# Designing a minibinder against cystatin-B

Target, cystatin-B from Pseudocrenilabrinae: MDAIKCGGFSKVKDADEEIQTICDEVKCQVEEKRNEAYAVFKAVQYKSQVVQGINYDIKVHVGGSSYLHLRVWKKLPCYGGEAVVTGVEDHHDKDPIQPF

Starting binder: SARAIVNAGKRRVNAIRDRIKRVSKSPDMKKMVDKMVDIMVEQLEDALEEGESEEEIRQLIQNHENMLEEILELVKAQN

Backbone model:
């Protein structure tokens, strides 16, 4: 967790190809944390927050009415630049779109 | 006015971003800083739209500047 936040999370936005690329980058980390393989792993919405890099909260469809909320830290390049999953929660499609 | 504070904040974070991009030799760092500043600018506009106080907006701008200045110093040290 960063020692300094540069404000809170943004408004919720529809996911784009860049966010899907981040999801694909961290999919293996998520599967390891959940002990599960996901055939469907589609980003639908996200929020972002400036830290030393960018924190993303991403809502990911994993099939049927099942969703995950991921927290991902995309590090500044000077810190390696990798994306690291820092949180995963199970959700359903009727859960509110809120920061987690 | 709150609009004037936000506009000044945008100018300041954009100026530091430009300095980082001039000093950095890393295309990835340049892209990341552009994304970070885009988010910062959006947060300032959201703060204005949501009616946050002038003091809260000033604090947000200061936090943005502190972050970017820290990155600038890191980039200079790598040169």
């Amino acid at each position: 967790m960063d020692a300094i936040k540069c404000g809170g999370f943004s408004k919720v936005k529809d996911a784009d190809e860049e966010i899907q690329t981040i999801c694909d980058e961290v999919k293996c980390q998520v599967e390891e944390k959940r002990n599960e393989a996901y055939a469907v792993f589609k980003a639908v919405q996200y929020k972002s927050q400036v830290v030393q890099g960018i924190n993303y909260d991403i809502k990911v469809h994993v099939g049927g009415s099942s969703y995950l909320h991921l927290r991902v830290w995309k590090k500044l390049p000077c810190y390696g630049g990798e994306a690291v999953v820092t949180g995963v929660e199970d959700h359903h499609d009727k859960d509110p779109i809120q920061p987690f | 006015s709150a609009r004037a504070i936000v506009n000044a904040g945008k100018r300041r974070v954009n100026a530091i971003r430009d300095r980082i991009k001039r000093v950095s030799k890393s295309p990835d760092m340049k892209k990341m800083v552009d994304k970070m500043v885009d988010i910062m600018v959006e947060q300032l506009e959201d703060a204005l739209e949501e009616g946050e106080s002038e003091e809260e907006i000033r604090q947000l701008i200061q936090n943005h500047e502190n972050m970017l200045e820290e990155i600038l110093e890191l980039v200079k040290a790598q040169n």

All structures and effects described here come from computation rather than experiment.

## Variant 1

Q: The binder's Glu42 forms a salt bridge with target Lys13, while its Glu70 makes no lasting contact. With glutamate 42 to leucine and glutamate 70 to aspartate, where is the variant predicted to land relative to the start?

A: Below it. Leu42 only grazes Lys13, and Asp70 stays unengaged, so the lost charge pair is the likely cost.

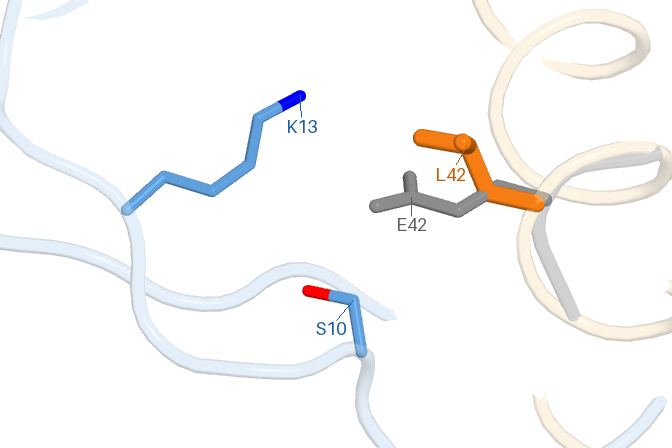
Glutamate 42 to leucine near target Ser10 and Lys13, with the old side chain gray, the new one orange and target residues blue. Throughout, dashed lines are the polar contacts of just the one model drawn; the description keeps to bonds found in a majority of the models.

## Variant 2

Q: Binder Ile39 rests against target Val50 and Ile54, and binder Glu49 pairs with target Lys11. Which way do isoleucine 39 to alanine and glutamate 49 to threonine shift predicted affinity?

A: Sharply downward. Ala39 scarcely reaches Val50, and Thr49 loses the salt bridge. Either the thinner hydrophobic packing or the missing charge could be responsible.

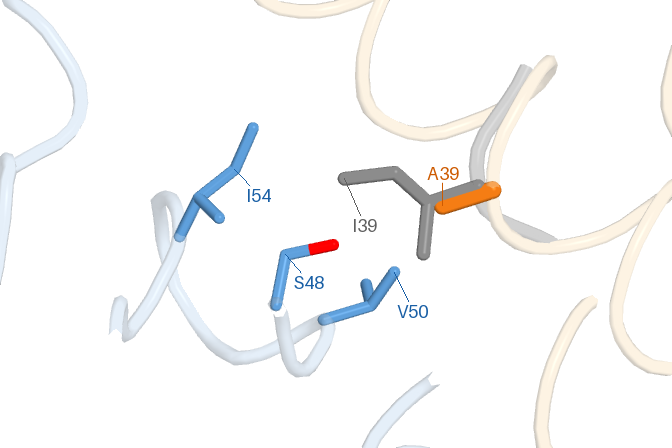
Isoleucine 39 to alanine, with target Ser48, Val50 and Ile54.

## Variant 3

Q: Binder Asp46 forms a salt bridge with target Lys11, and binder Leu74 brushes target Cys78 and Tyr79. Gain, loss or no change from aspartate 46 to glutamate and leucine 74 to methionine?

A: Essentially no predicted change, so the starting design stays. Glu46 touches Lys11 without the bridge, while Met74 settles against Cys78 and Tyr79. The two effects may cancel.

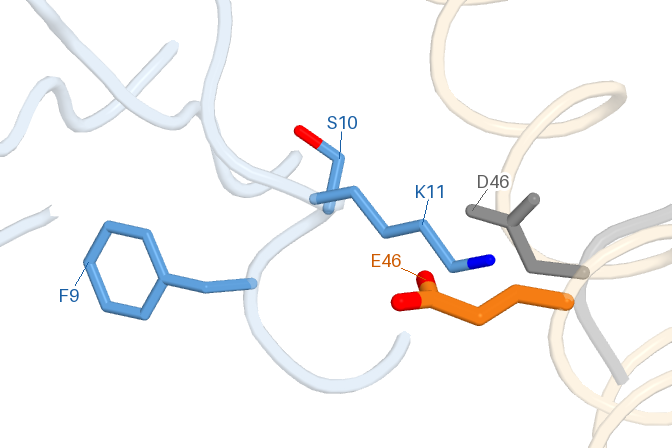
Aspartate 46 to glutamate, with target Phe9, Ser10 and Lys11.

## Variant 4

Q: Binder Gln43 hydrogen-bonds to the backbone of target Gly8, and binder Asn63 skims target Lys5 and Cys6. After glutamine 43 to lysine and asparagine 63 to leucine, how well is the design expected to bind?

A: About as well as before, and neither substitution is kept. Lys43 lies against Gly8 without the hydrogen bond, and Leu63 grazes target Cys6 and Gly7. That bond may contribute little here.

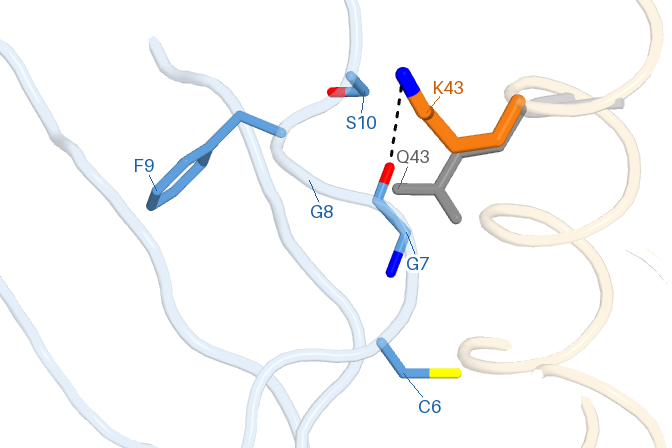
Glutamine 43 to lysine, with the target loop from Cys6 to Ser10.

## Variant 5

Q: On the binder's second helix, Asp28 touches target Pro77, and Met36 sits against target Val50, Ile54 and Leu76. Do aspartate 28 to alanine and methionine 36 to glutamine push predicted affinity up or down?

A: Up, making this the best design so far, and both substitutions carry forward. Ala28 still touches Pro77. Gln36 keeps Val50 and Ile54 and hydrogen-bonds to the backbone of target Val51 and Gly53. Binder Asn63 and Leu74 also gain contact with target Cys6 and Cys78, respectively. An amide that satisfies the loop's backbone plausibly helps, although neither substitution is tested alone.

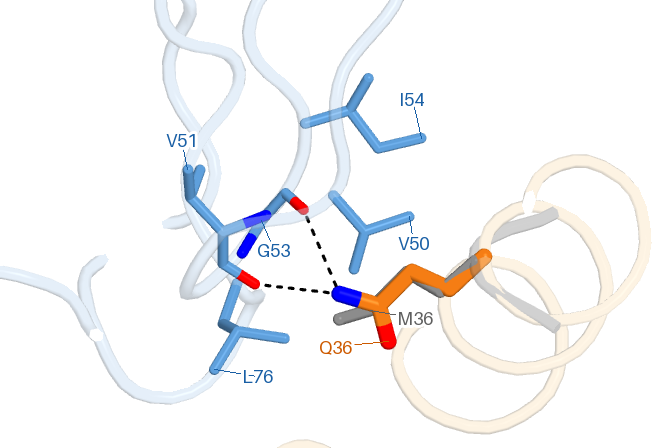
Methionine 36 to glutamine, with target Val50, Val51, Gly53 and Ile54.

## Variant 6

Q: Binder Gln36 now bonds to the backbone of target Val51 and Gly53, while binder His64 has no stable contact. What is the expected effect on binding of glutamine 36 to lysine and histidine 64 to lysine?

A: Binding is expected to diminish greatly. The binder cannot be placed reliably, so there are no contacts to interpret. One possibility is that Lys36 brings an unpaired charge into a largely hydrophobic site.

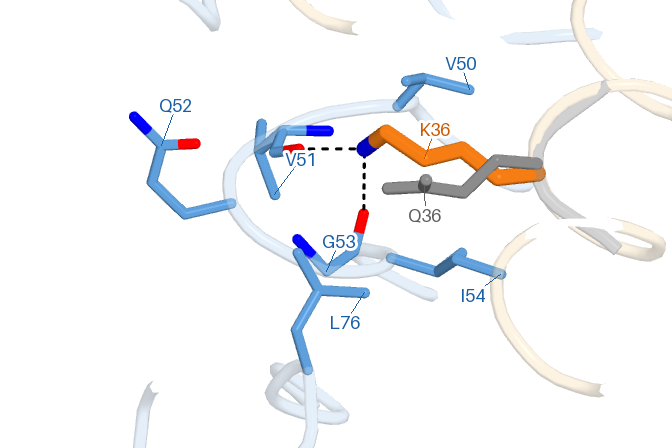
Glutamine 36 to lysine, with target Val50 through Ile54 and Leu76.

## Variant 7

Q: Binder Ala28 touches target Pro77, and binder Gln36 bonds to target Val51 and Gly53. With alanine 28 to leucine and glutamine 36 to methionine, where does the prediction land relative to the best design so far?

A: Below it. Leu28 hardly meets Pro77, and binder Leu74 leaves target Cys78. Met36 contacts target Val50, Gly53, Ile54 and Leu76 but lacks the backbone hydrogen bonds, suggesting that packing alone does not replace them.

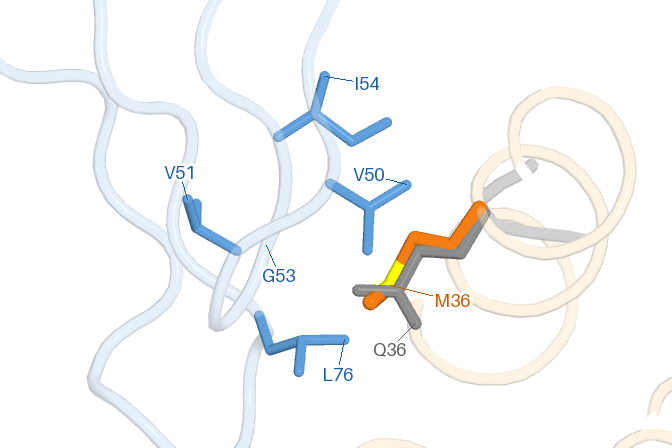
Glutamine 36 to methionine, with target Val50, Val51, Gly53, Ile54 and Leu76.

## Variant 8

Q: Binder Met29 spans target Leu76, Pro77 and Cys78, and binder Glu49 pairs with target Lys11. In which direction do methionine 29 to valine and glutamate 49 to alanine move modelled affinity?

A: Steeply downward. Val29 reaches only Pro77, and Ala49 loses the salt bridge, either of which could explain the drop. Binder Met32 and Asn63 also lose target Pro77 and Cys6, respectively, though binder Leu74 gains target Tyr79.

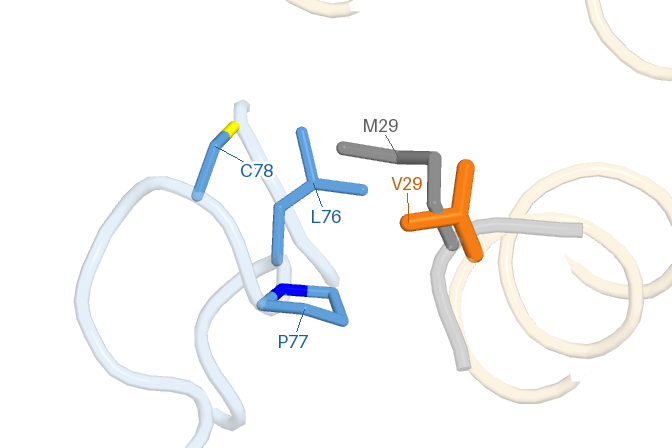
Methionine 29 to valine, with target Leu76, Pro77 and Cys78.

## Variant 9

Q: Binder Asp46 currently leans on target Lys11, and binder Asn63 on target Cys6. Gain, loss or no change from aspartate 46 to asparagine and asparagine 63 to phenylalanine?

A: A predicted loss. Both new residues keep those partners, while binder Leu74 slips from target Cys78. The contacts explain little, though removing a negative charge beside Lys11 may matter.

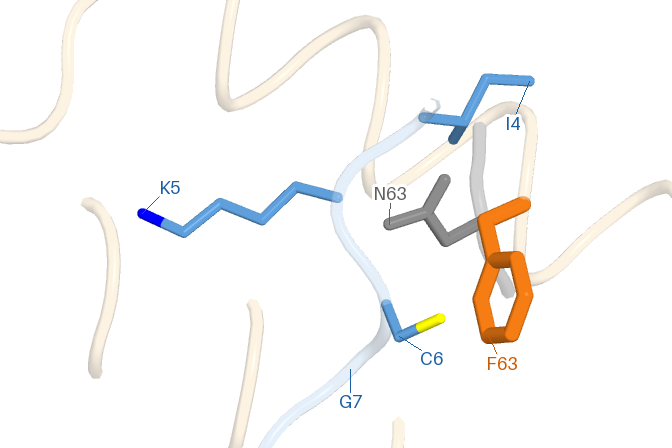
Asparagine 63 to phenylalanine, with target Ile4 through Gly7.

## Variant 10

Q: Binder Met29 covers the target loop from Leu76 to Cys78, and binder Glu49 bridges to target Lys11. After methionine 29 to lysine and glutamate 49 to tryptophan, how well is the design predicted to bind?

A: Far less well than before, with no dependable bound arrangement. Placing a charge against a nonpolar loop and removing a partner of Lys11 are both plausible causes.

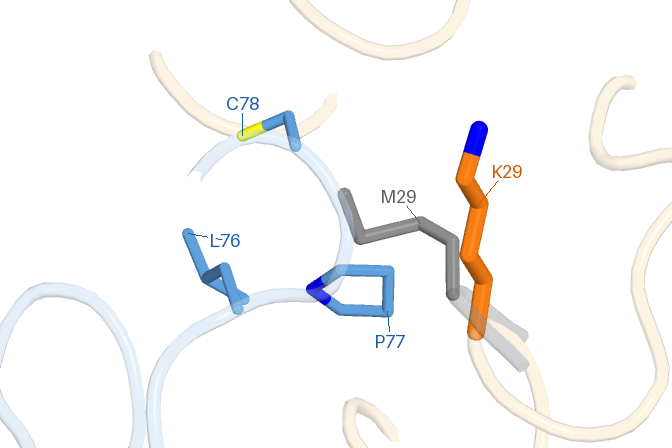
Methionine 29 to lysine, with target Leu76, Pro77 and Cys78.

## Variant 11

Q: Binder Gln36 bonds to target Val51 and Gly53, and Met67, on the binder's third helix, contacts target Cys6, Val51 and Gln52. Would you say glutamine 36 to methionine and methionine 67 to tyrosine push computed affinity up or down?

A: Down. Tyr67 meets target Cys6, Val50 and Val51 and bonds to the Val51 backbone. Met36 touches target Val50, Gly53 and Leu76, while binder Met40 and Asn63 lose contacts. The tyrosine's bond apparently fails to offset those losses and the missing glutamine bonds.

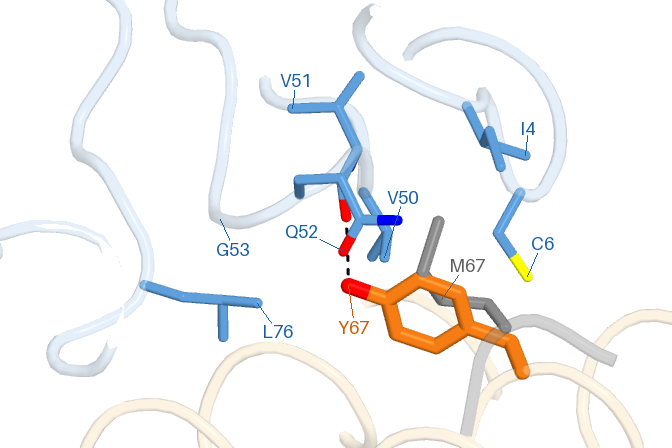
Methionine 67 to tyrosine, with target Cys6, Val50, Val51 and Gln52.

## Variant 12

Q: Binder Met32 nestles among target Gly53, Ile54, Lys74, Leu76 and Pro77, while binder His64 lacks a steady partner. In brief, how should methionine 32 to tyrosine and histidine 64 to lysine affect binding?

A: They are expected to weaken it severely. No trustworthy model of the complex emerges. Perhaps a rigid ring cannot fit where the flexible methionine does.

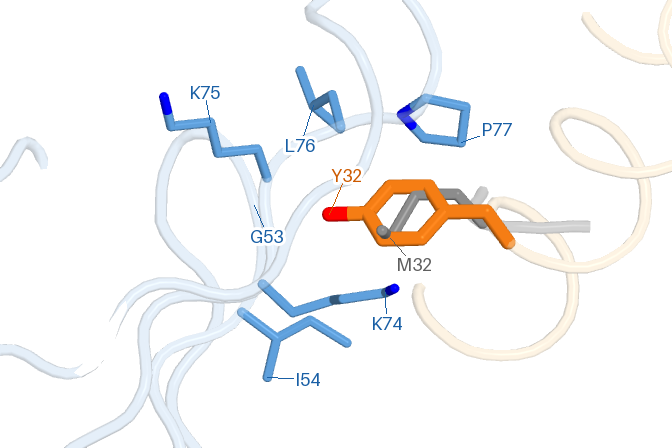
Methionine 32 to tyrosine, with target Gly53, Ile54 and Lys74 through Pro77.

## Variant 13

Q: Binder Gln43 bonds to the backbone of target Gly8, and binder His64 remains unengaged. Where do glutamine 43 to asparagine and histidine 64 to lysine place the prediction relative to the best design so far?

A: Above it, and both carry forward. Asn43 keeps the Gly8 bond, and Lys64 lies against target Cys6, although binder Asp46 and Asn63 lose some packing. The shorter, less flexible amide or the added contact may help. Since Lys64 is tolerated here, Lys36 and Tyr32 become the likelier culprits in variants 6 and 12.

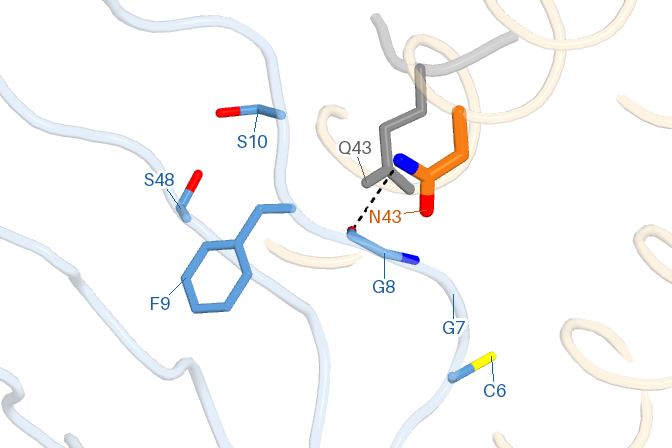
Glutamine 43 to asparagine, with target Cys6 through Ser10 and Ser48.

## Variant 14

Q: Binder Met29 contacts target Leu76, Pro77 and Cys78, and binder Asp46 now forms a salt bridge with target Lys11. Which way do methionine 29 to tryptophan and aspartate 46 to glutamate shift predicted affinity?

A: Downward. Trp29 keeps the same partners, while Glu46 trades the bridge for packing and a backbone bond with Lys11. Binder Ile71 loses target Leu76, but other contacts form, leaving the cause unclear. Glu46 appeared harmless in variant 3, which hints that the bulky ring is the problem.

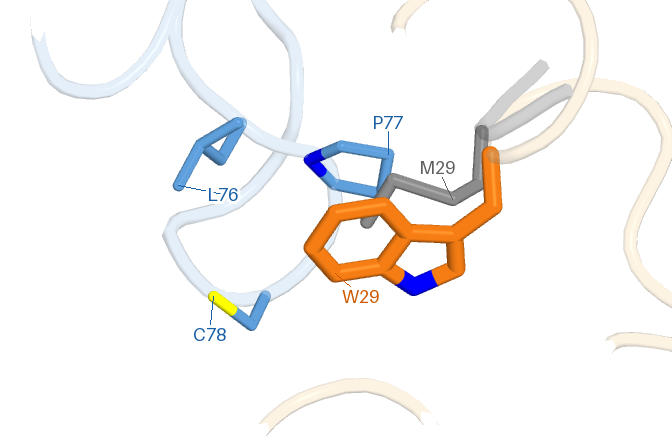
Methionine 29 to tryptophan, with target Leu76, Pro77 and Cys78.

## Variant 15

Q: Binder Gln36 and Ile39 both rest on target Val50 and Ile54, with Gln36 also bonding to the nearby backbone. Gain, loss or no change from glutamine 36 to leucine and isoleucine 39 to arginine?

A: A large predicted loss, with the binder's placement uncertain. Leucine cannot make the amide's hydrogen bonds, and arginine brings charge to a hydrophobic patch, so both may contribute.

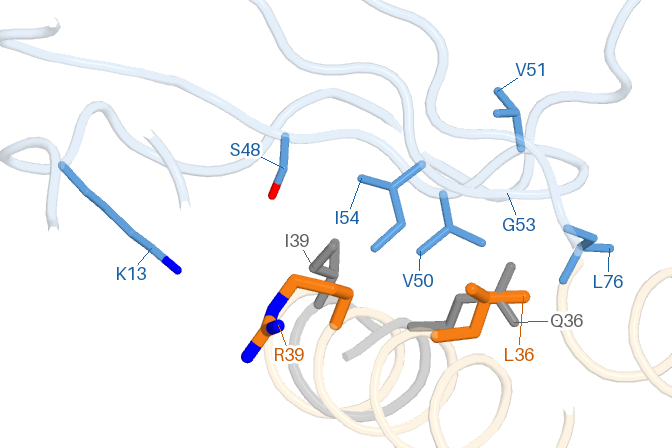
Glutamine 36 to leucine and isoleucine 39 to arginine, with target Val50, Val51, Gly53 and Ile54.

## Variant 16

Q: Binder Met32 lies between target Gly53 and Ile54 and the stretch from Lys74 to Pro77, and binder Lys64 touches target Cys6. After methionine 32 to arginine and lysine 64 to phenylalanine, how well is the design expected to bind?

A: Much less well. Arg32 bonds to the backbone of target Lys74 and Lys75 and keeps Leu76 and Pro77, while Phe64 meets target Cys6, Gly7 and Val50. However, binder positions 32 and 36 both lose Ile54, and lost hydrophobic packing probably outweighs the additions.

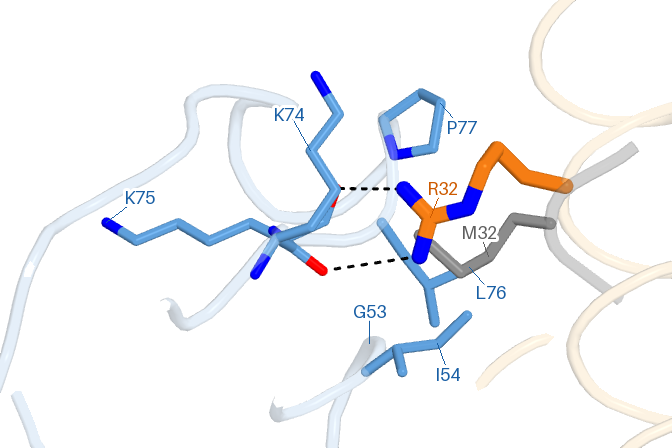
Methionine 32 to arginine, with target Ile54 and Lys74 through Pro77.

## Variant 17

Q: Binder Ala28 and Met32 share target Pro77, and Met32 also reaches target Gly53, Ile54, Lys74 and Leu76. Do alanine 28 to leucine and methionine 32 to valine push modelled affinity up or down?

A: Far down. Leu28 keeps Pro77, but Val32 retains only Leu76 and Pro77, and binder Gln36 again loses Ile54. Despite new contacts on the binder's third helix, valine seems too short to fill this site.

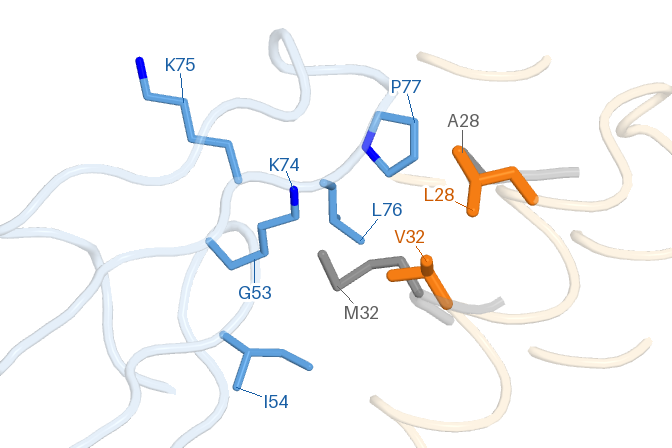
Methionine 32 to valine and alanine 28 to leucine, with target Ile54, Leu76 and Pro77.

## Variant 18

Q: Binder Ala28 touches target Pro77, and binder Met67 now contacts target Ile4, Cys6 and Val51. What effect on binding is expected from alanine 28 to glycine and methionine 67 to arginine?

A: A large predicted decrease. Gly28 only brushes Pro77, while Arg67 keeps Cys6 and bonds to the backbone of Ile4 and Val51. Contacts also form elsewhere, so they offer no clear explanation. Glycine may destabilize the helix, or arginine's charge may be costly to bury.

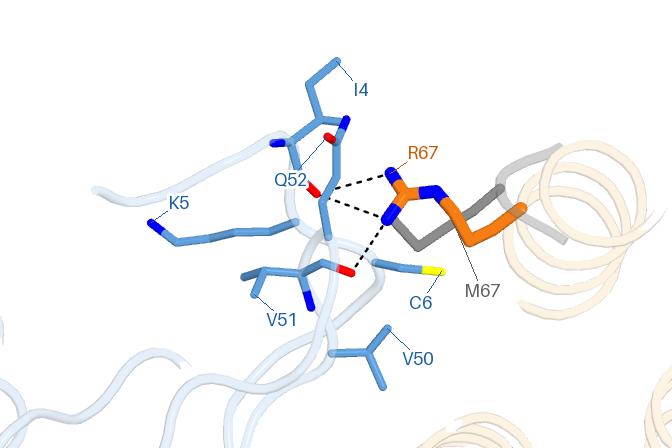
Methionine 67 to arginine, with target Ile4, Cys6 and Val51.

## Variant 19

Q: Binder Lys35 pairs with target Glu18 and touches target Ile54, while binder Glu42 pairs with target Lys13. With lysine 35 to glutamate and glutamate 42 to alanine, where does the prediction land relative to the best design so far?

A: Far below it. Glu35 keeps Ile54 and hydrogen-bonds to target Tyr56 but sits near the like charge of Glu18, and Ala42 has no lasting partner. Repulsion, broken salt bridges and lost packing nearby likely outweigh the gains, which include a bridge from binder Lys31 to Glu18.

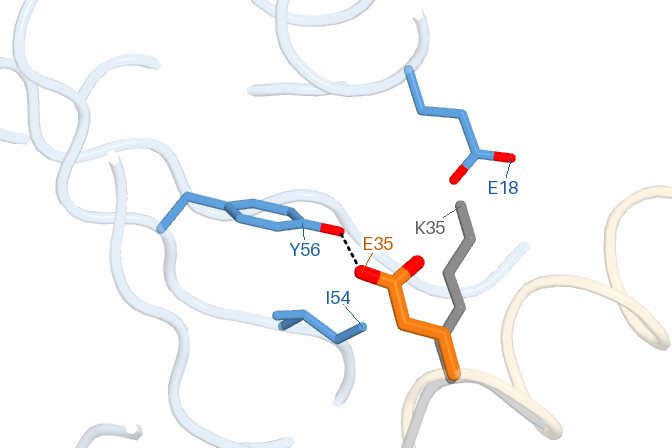
Lysine 35 to glutamate, with target Glu18, Ile54 and Tyr56.

## The final design and what the target wants

The best design overall is variant 13, predicted to bind far better than the start. It carries aspartate 28 to alanine, methionine 36 to glutamine, glutamine 43 to asparagine and histidine 64 to lysine.

Final binder: SARAIVNAGKRRVNAIRDRIKRVSKSPAMKKMVDKQVDIMVENLEDALEEGESEEEIRQLIQNKENMLEEILELVKAQN

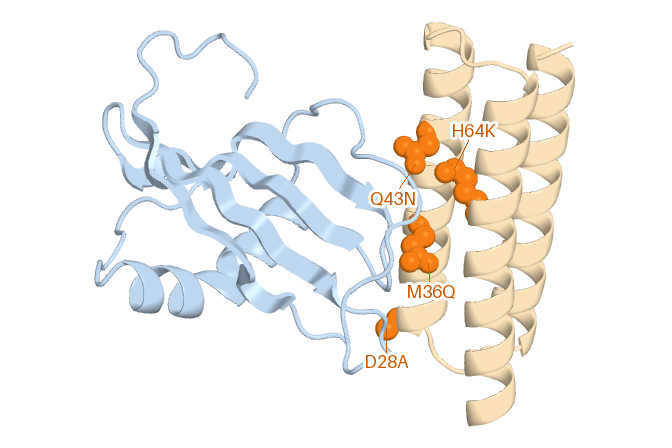
The final complex, with the target pale blue, the binder pale orange and side chains that differ from the start as orange spheres.

Because substitutions come in pairs, each position's preference is an inference. The predictions favor a hydrophobic center on the binder's second helix: flexible Met29 and Met32 against target Leu76 and Pro77, small Ala28 beside them, and Ile39 over target Val50 and Ile54. Within this center they favor Gln36, whose amide bonds to the backbone of target Val51 and Gly53.

Around it, they favor complementary charges, with binder Lys35 facing target Glu18, Glu42 facing target Lys13, and Asp46 and Glu49 facing target Lys11. Near the target's N-terminus, they favor binder Asn43 bonding to target Gly8, with the long side chains of binder Lys64 and Met67 against target Cys6.

The predictions disfavor positive charge at binder positions 29, 32, 36, 39 and 67, shorter side chains at 29, 32 and 39, and large rings at 29 and 32. They also argue against giving up the amide at 36 or removing the charges at the rim of the interface.